Scientist: The target is phosphoribosylpyrophosphate synthetase from Bacteroidota, possibly just one domain of it.

Target sequence: MITYTTLSEAINDLTKRGYTENFNIESDCIVCADNKIRLKPDEFEIDEVYRFQEMSDLDNESILYAISSEVNKIKGLLVNAYGIYSDTATTELVRKLGQKDK

Starting minibinder: SMKTFYIYFFNKDTKKVLLVLRKFALRERAERLWRRFTREAKGLGNLIIILANKKLSDEELMKAVDEELKKRPDVYGIIVDVN

Predicted complex (target, then binder):
């Protein structure tokens, strides 16, 4: 079982493990920052999930998702720094991301 | 007031941005995250954490990194304020 102590450690190692794309949440999908490829919930898999939280400060909670898409042949990272799915995420996207949060 | 800040995880060995976080927050809160990540980066050695008040081009980001590295080789955190 792989574990990471900090978000920075996880980002550093996961990018060496091939998760090199950077995803952002946009409404009903995640978007690759570099090439603007959009992935809907049924177009990606959540391979790994990591949570990083400093005690007594929920605003410092971060959730890191290692994501792959076989259809688009890409792997990358998505981070939500609040522990809630940011800005404008739809219910469907939130539900997909929450399935791995157990 | 709240605004969108950008936090870059930059690998100084490969000269690549590994990840950028977008955070809509008060500046003080964004700076707290940046300070935390900078402390983490110091333990790793290969990362520079960059806080910016706007999205930076690759050229702007590299310029900021190069300028700070000229001053000190041991840089783990940079703040870029663009007006």
């Amino acid at each position: 079982m792989i574990t990471y102590t900090t978000l920075s450690e996880a980002i550093n190692d996961l990018t060496k493990r091939g998760y090199t794309e950077n995803f952002n949440i946009e409404s009903d999908c995640i978007v690759c920052a570099d090439n603007k490829i959009r992935l809907k919930p049924d177009e990606f898999e959540i391979d790994e999930v990591y949570r990083f939280q400093e005690m007594s400060d929920l605003d410092n909670e971060s959730i890191l998702y290692a994501i792959s898409s076989e259809v688009n042949k890409i792997k990358g990272l998505l981070v939500n720094a609040y522990g809630i799915y940011s800005d404008t995420a739809t219910t469907e996207l939130v539900r997909k991301l929450g399935q791995k949060d157990k | 007031s709240m605004k969108t800040f950008y936090i870059y995880f930059f690998n100084k060995d490969t000269k690549k941005v590994l990840l950028v976080l977008r955070k809509f927050a008060l500046r003080e809160r964004a700076e707290r995250l940046w300070r935390r990540f900078t402390r983490e980066a110091k333990g790793l050695g290969n990362l520079i954490i960059i806080l910016a008040n706007k999205k930076l081009s690759d050229e702007e980001l590299m310029k900021a990194v190069d300028e700070e590295l000229k001053k000190r080789p041991d840089v783990y955190g940079i703040i870029v304020d663009v007006n």

Colleague: The structures and effects we discuss come from a structural model, so they are plausible predictions that no measurement has verified.

Scientist: The first mutant is Phe9Tyr, in the binder's first strand. The phenylalanine rests against the target's Ser8 and Ile11. What happens?

Colleague: Predicted binding is improved, and this becomes the reference. Tyrosine keeps that packing and adds a hydrogen bond to target Ser8, probably because its hydroxyl gives the serine a polar partner without sacrificing the ring.

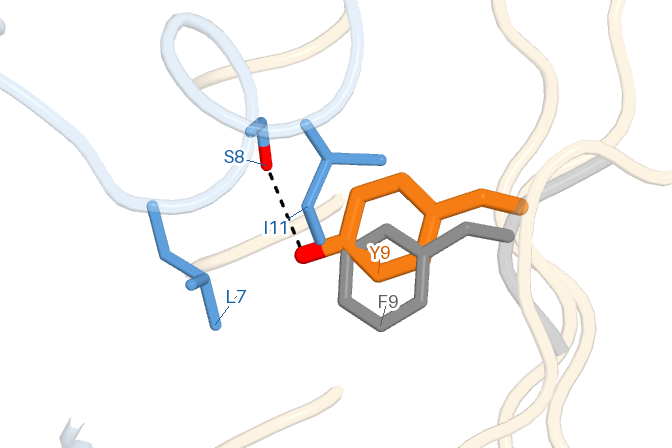
Phe9Tyr beside Leu7, Ser8 and Ile11, with the old side chain gray, the new one orange and target residues blue. Throughout, dashed lines are the polar contacts of just the one model drawn; some don't hold up in repeat predictions, and the text doesn't count them.

Scientist: What about Leu19Ala/Lys23Tyr/Phe24Glu, in the second strand? Leu19 touches the target's Ile11, Asn22 and Leu77, Lys23 hydrogen-bonds to its Tyr82 backbone, and Phe24 grazes its Ile84.

Colleague: The trio improves predicted binding and joins the reference. Ala19 keeps only target Ile11, Tyr23 lies against target Ala81, and Glu24 has no lasting contact. Binder Lys16 gains a salt bridge to target Asp34. The strand may sit more comfortably, but no single substitution can take the credit.

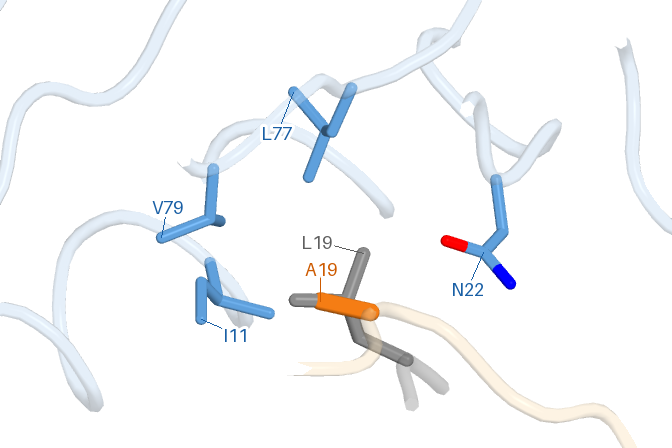
Leu19Ala with target Ile11, Asn22, Leu77 and Val79.

Scientist: And Val17Leu/Leu21Val/Phe37His? In the second strand, Val17 brushes target Asn22 and Leu21 meets target Val79. Phe37, in the first helix, packs against the target's Leu7 and Glu54.

Colleague: Predicted binding is sharply reduced. Leu17 packs against target Asn22, Val21 retains Val79, and His37 touches Leu7 and hydrogen-bonds to Glu54. However, binder Tyr9 and Glu40 lose their hydrogen bonds to target Ser8, which may outweigh the gains.

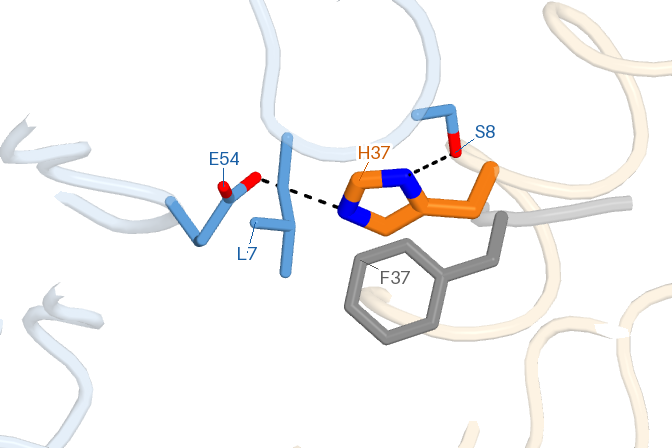
Phe37His with target Leu7, Ser8 and Glu54.

Scientist: Glu28Lys reverses a charge in the first helix, where the glutamate has no steady target contact. Does it matter?

Colleague: Predicted binding is essentially unchanged, so the reference stays. Lysine finds no partner either, and the charge is probably too far from the target to count.

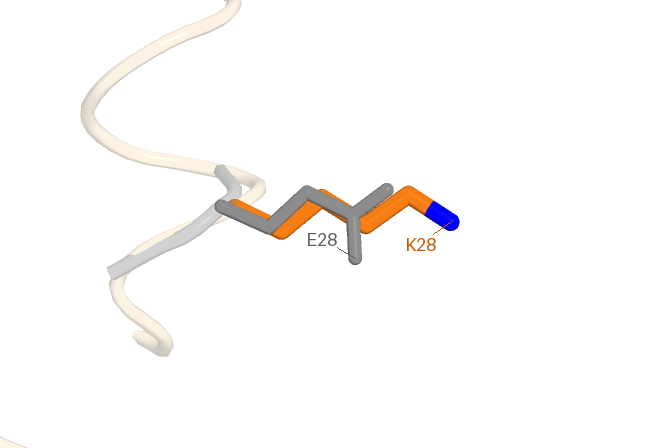
Glu28Lys, with no target residue near enough to draw.

Scientist: Ala25, in the second strand, also lacks a steady contact. What does Ala25Ile do?

Colleague: It improves predicted binding and is carried forward. Ile25 reaches target Tyr82, and binder Tyr23 now packs there too. The larger hydrophobic side chain likely covers aromatic surface that alanine cannot reach.

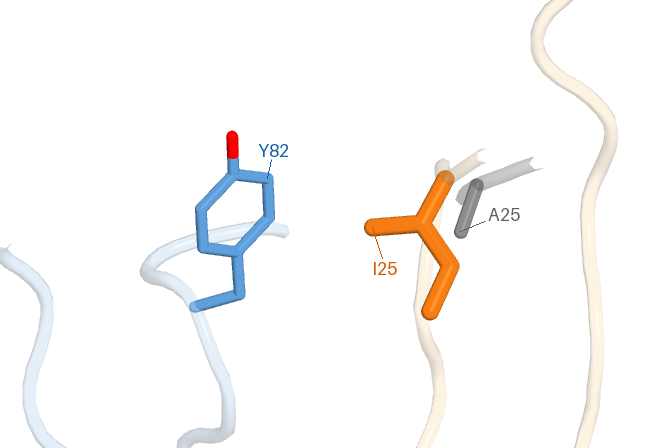
Ala25Ile beside target Tyr82.

Scientist: Next is Leu18Asp/Arg36Leu/Val75Pro. Strand residue Leu18 touches the target's Ile11 and Thr15. Helix residue Arg36 packs against its Glu54 and hydrogen-bonds to that residue's backbone. Val75, in a loop, has no regular partner.

Colleague: Here predicted binding is reduced. Asp18 loses target Ile11, Leu36 keeps the packing but not the hydrogen bond, and Pro75 stays out of contact. Either loss could be responsible, as could proline's backbone constraint.

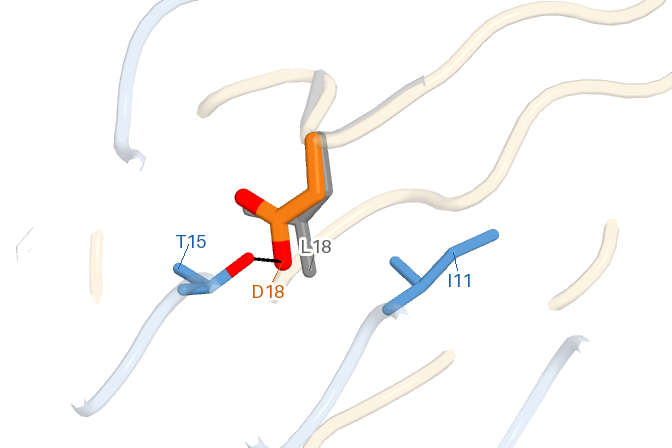
Leu18Asp with target Ile11 and Thr15.

Scientist: How about Glu40Met, in the first helix? The glutamate packs against the target's Thr6 and Ser8, hydrogen-bonds to Ser8, and sits near its similarly charged Glu54.

Colleague: There is a large reduction in predicted binding. Methionine touches only target Thr6, and the binder's packing on target Tyr82 disappears. Removing the charge repulsion apparently cannot make up for losing the bond to Ser8.

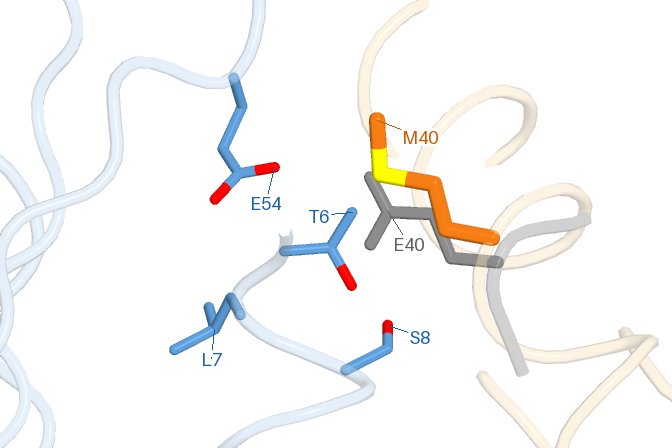
Glu40Met with target Thr6, Leu7, Ser8 and Glu54.

Scientist: Glu24Phe restores the starting residue where glutamate just skims target Tyr82. What follows?

Colleague: Predicted binding is about the same, and Glu24 stays. Phenylalanine packs against target Ile84, while binder Tyr23 loses target Tyr82. These may cancel, and the result suggests that position 24 contributed little to the earlier triple mutant's gain.

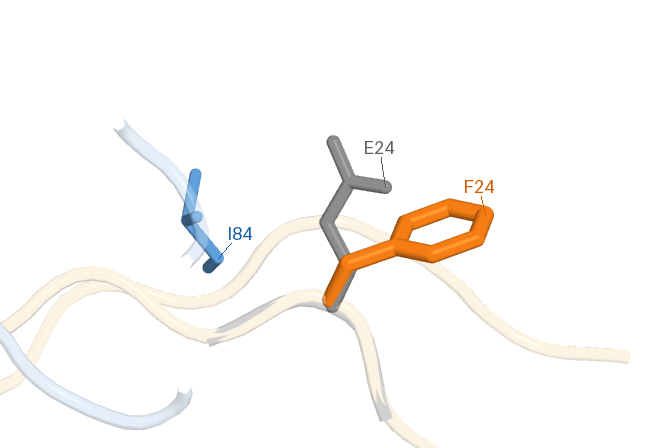
Glu24Phe beside target Ile84.

Scientist: Then Glu24Ser/Leu33Val/Leu47Lys? Besides Glu24's light touch on target Tyr82, helix residue Leu33 contacts the target's Glu54 and Met55, and Leu47, in the third strand, contacts its Asn12.

Colleague: That combination greatly reduces predicted binding. Ser24 grazes target Ile84, Val33 keeps only Met55, and Lys47 hydrogen-bonds to Asn12. Binder Ala19 also loses target Ile11. Thinner hydrophobic packing is a plausible cause, though the substitutions cannot be separated.

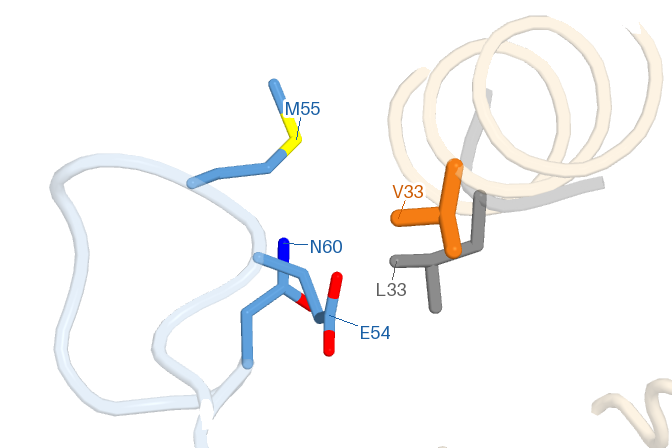
Leu33Val with target Glu54, Met55 and Asn60.

Scientist: Consider Tyr9Phe/Ala19Leu/Leu44Ser. Tyr9 hydrogen-bonds to target Ser8 and shares target Ile11 with Ala19. Loop residue Leu44 packs against the target's Ser8 and Glu9, and its backbone bonds to target Asn12.

Colleague: Predicted binding is much reduced, and the binder shifts. Phe9 packs against the target's Leu7 and Ile11 without the hydrogen bond, Leu19 adds Asn22, and Ser44 hardly reaches Ser8. Binder Lys16 loses its salt bridges to target Glu21 and Asp34. Loosening the hold around Ser8 may contribute.

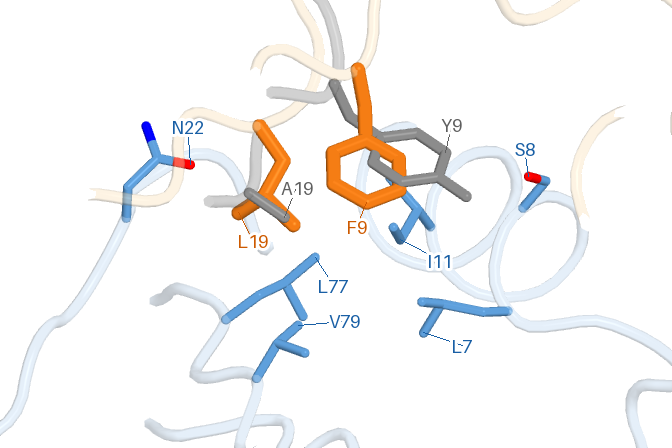
Tyr9Phe and Ala19Leu with target Leu7, Ser8, Ile11, Asn22, Leu77 and Val79.

Scientist: What does Glu40Gln do, given the glutamate's packing on target Thr6 and its hydrogen bond to target Ser8?

Colleague: It leaves predicted binding roughly unchanged, so Glu40 remains. Glutamine preserves both and also hydrogen-bonds to target Glu54. The negative charge seems dispensable, although removing it brings no clear benefit.

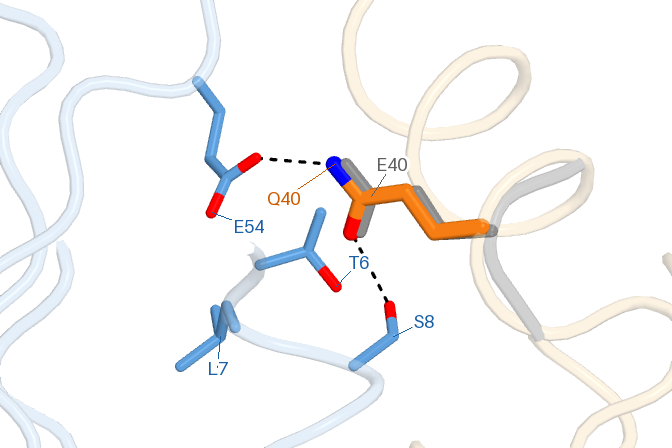
Glu40Gln with target Thr6, Leu7, Ser8 and Glu54.

Scientist: And Glu40Thr, a shorter side chain facing the same target Thr6 and Ser8?

Colleague: Again predicted binding holds steady, and the reference stands. Threonine touches target Thr6 and still hydrogen-bonds to Ser8. That bond appears to matter more than side-chain length.

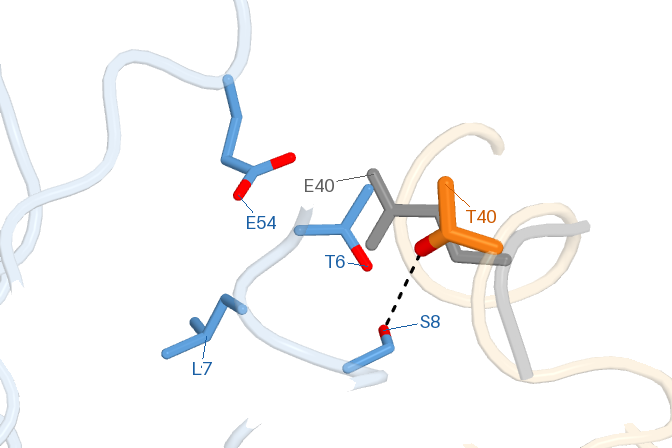
Glu40Thr with target Thr6, Leu7, Ser8 and Glu54.

Scientist: Val17 makes only glancing contact with target Asn22. What about Val17Tyr?

Colleague: Predicted binding is strongly reduced. Tyrosine finds no stable contact, and its binder neighbor Lys16 loses the salt bridges to target Glu21 and Asp34. The bulky ring may disturb how this end of the strand sits.

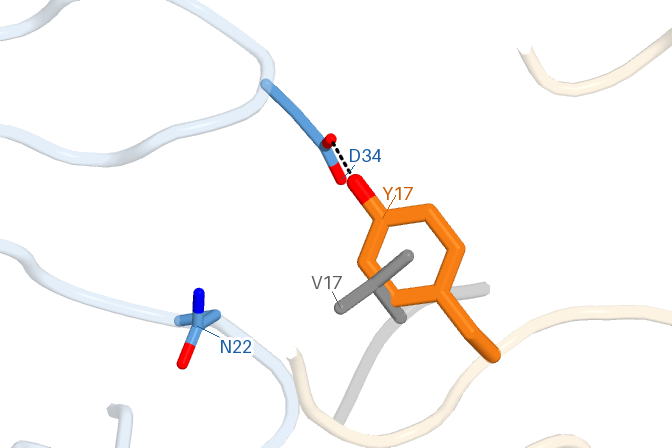
Val17Tyr with target Asn22 and Asp34.

Scientist: Glu40Arg puts a positive charge near target Glu54, replacing the glutamate bonded to target Ser8. How does it fare?

Colleague: It reduces predicted binding severely. Arginine touches only target Thr6 and forms no salt bridge with Glu54. Like methionine, it gives up the Ser8 hydrogen bond that glutamate, glutamine and threonine all make, which likely explains the pattern.

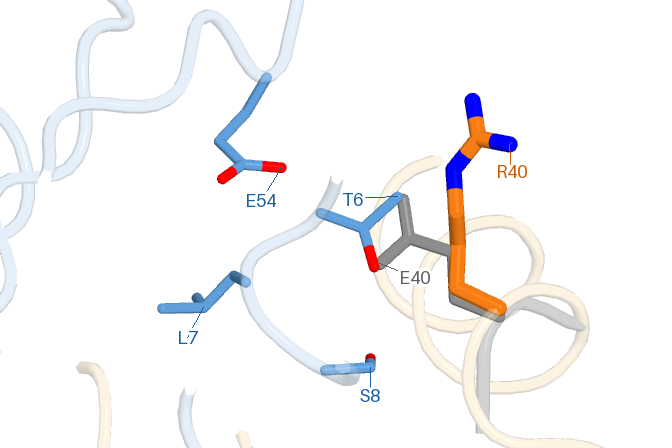
Glu40Arg with target Thr6, Leu7, Ser8 and Glu54.

Scientist: What about Tyr9Phe alone, where the tyrosine bonds to target Ser8 and packs against target Ile11?

Colleague: Predicted binding is reduced. Phenylalanine contacts the target's Leu7, Ser8 and Ile11 but cannot make the hydrogen bond, and binder Tyr23 and Ile25 slip off target Tyr82. This supports a role for the hydroxyl in positioning the binder.

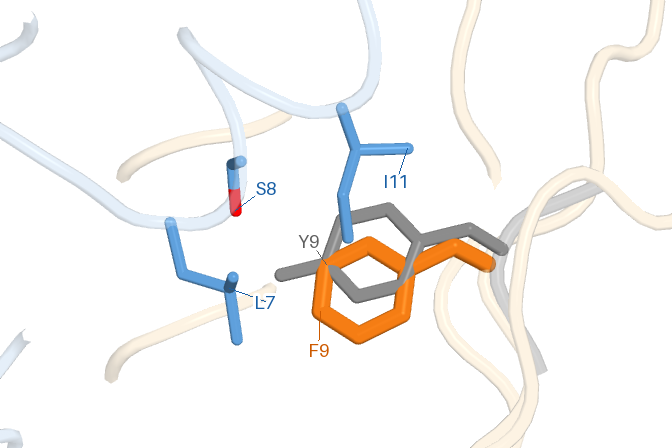
Tyr9Phe with target Leu7, Ser8 and Ile11.

Scientist: Now take Ala19Leu/Arg32Asp/Phe37Leu. Ala19 touches target Ile11, helix residue Arg32 lies against target Met55, and Phe37 meets the target's Leu7 and Glu54.

Colleague: This mutant reduces predicted binding and shifts the pose. Leu19 adds the target's Asn22 and Val79, but Asp32 loses contact and Leu37 only brushes Leu7 and Ser8. Binder Lys16's salt bridges break, as in the other mutant restoring Leu19. Leucine there may displace the strand, though neither mutant isolates it.

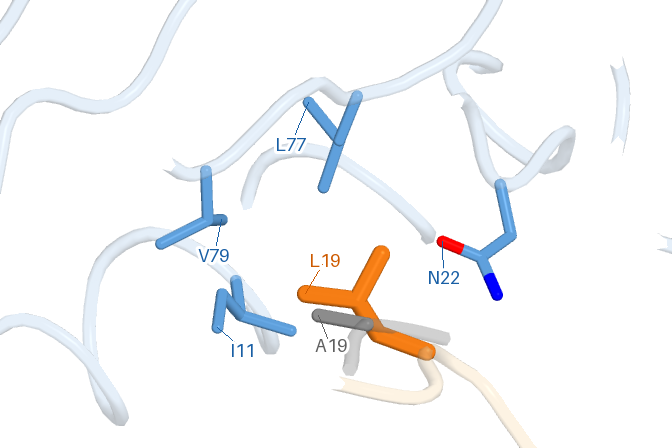
Ala19Leu with target Ile11, Asn22, Leu77 and Val79.

Scientist: And Tyr23Trp/Leu33Met/Leu47Phe? Tyr23 packs against the target's Ala81 and Tyr82, Leu33 against its Glu54 and Met55, and Leu47 against its Asn12.

Colleague: The result is reduced predicted binding. Trp23 trades target Tyr82 for Glu54 and Met55, Met33 keeps only Met55, and Phe47 adds Ile11. Meanwhile binder Ile25 loses target Tyr82 and binder Phe37 loses target Leu7, so the added bulk may disrupt existing packing.

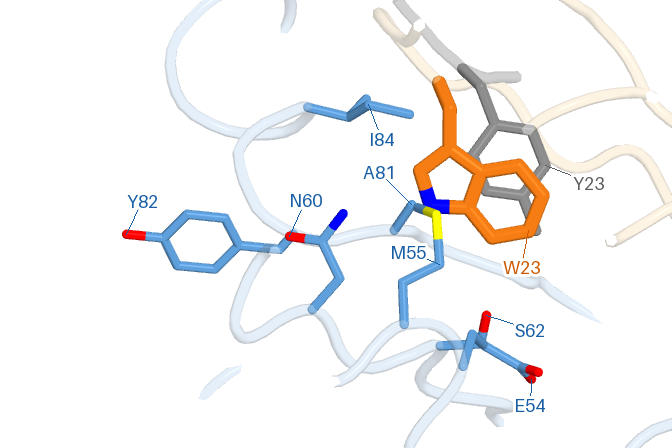
Tyr23Trp with target Glu54, Met55, Asn60, Ser62, Ala81, Tyr82 and Ile84.

Scientist: What happens with Tyr9Lys, replacing the ring that contacts the target's Ser8 and Ile11?

Colleague: Predicted binding is drastically reduced. The model cannot place this mutant reliably, so there are no contacts to interpret. A flexible, charged side chain is presumably a poor replacement for a ring beside hydrophobic Ile11.

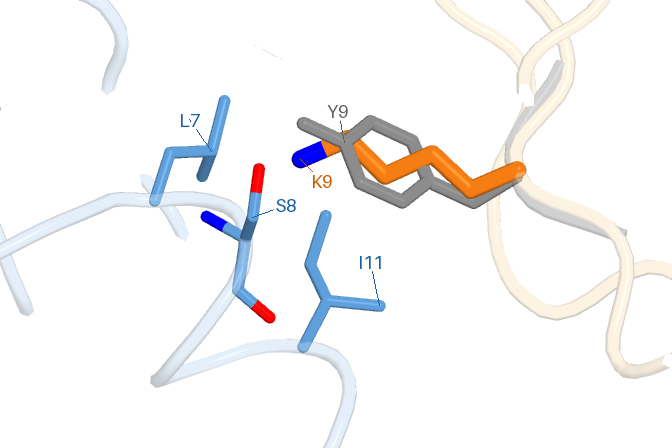
Tyr9Lys laid onto the reference pose, with target Leu7, Ser8 and Ile11.

Scientist: And Phe37Leu by itself, where the phenylalanine packs against the target's Leu7 and Glu54?

Colleague: Predicted binding is reduced. Leucine loses both contacts and merely skims target Ser8. It is still hydrophobic, but probably lacks the reach and flat surface to fill this space.

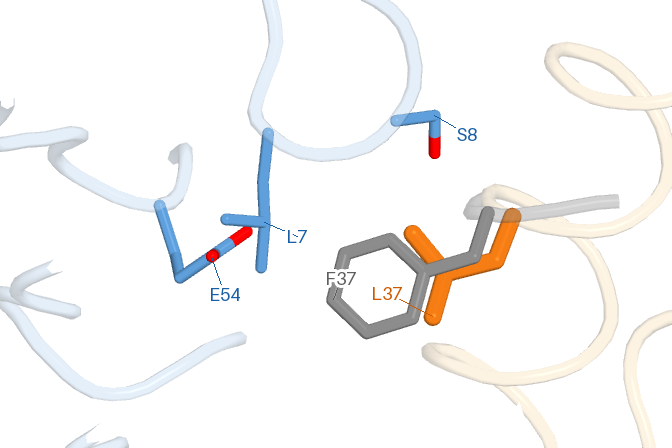
Phe37Leu with target Leu7, Ser8 and Glu54.

Scientist: Which design comes out best overall?

Colleague: The reference carrying Phe9Tyr/Leu19Ala/Lys23Tyr/Phe24Glu/Ala25Ile. Its predicted binding is greatly improved over the start, and its interface is modelled with confidence.

Final sequence: SMKTFYIYYFNKDTKKVLAVLRYEILRERAERLWRRFTREAKGLGNLIIILANKKLSDEELMKAVDEELKKRPDVYGIIVDVN

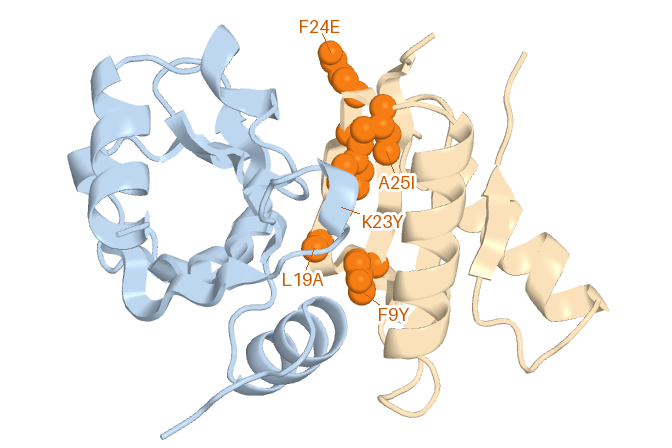
The final complex, with the target pale blue, the binder pale orange and side chains that differ from the start as orange spheres.

Scientist: So what does this target want from a binder?

Colleague: The predictions favor hydrogen bonds to target Ser8 from binder positions 9 and 40. Position 9 does best with tyrosine, which also covers target Ile11, while 40 accepts glutamate, glutamine or threonine. They also favor phenylalanine at 37 against target Leu7, and isoleucine at 25, alongside Tyr23, against target Tyr82.

With less certainty, since these were never changed alone, they favor a small residue at binder position 19, leucines at 18, 33, 44 and 47, and arginines at 32 and 36 along the target's Glu54 and Met55. Binder Lys16's salt bridges to target Glu21 and Asp34 also look worth preserving. Positions 24 and 28 tolerate the single substitutions tried there.

The predictions argue against lysine at 9, tyrosine at 17, leucine at 37, and methionine or arginine at 40, and against adding contacts at the expense of those with target Ser8.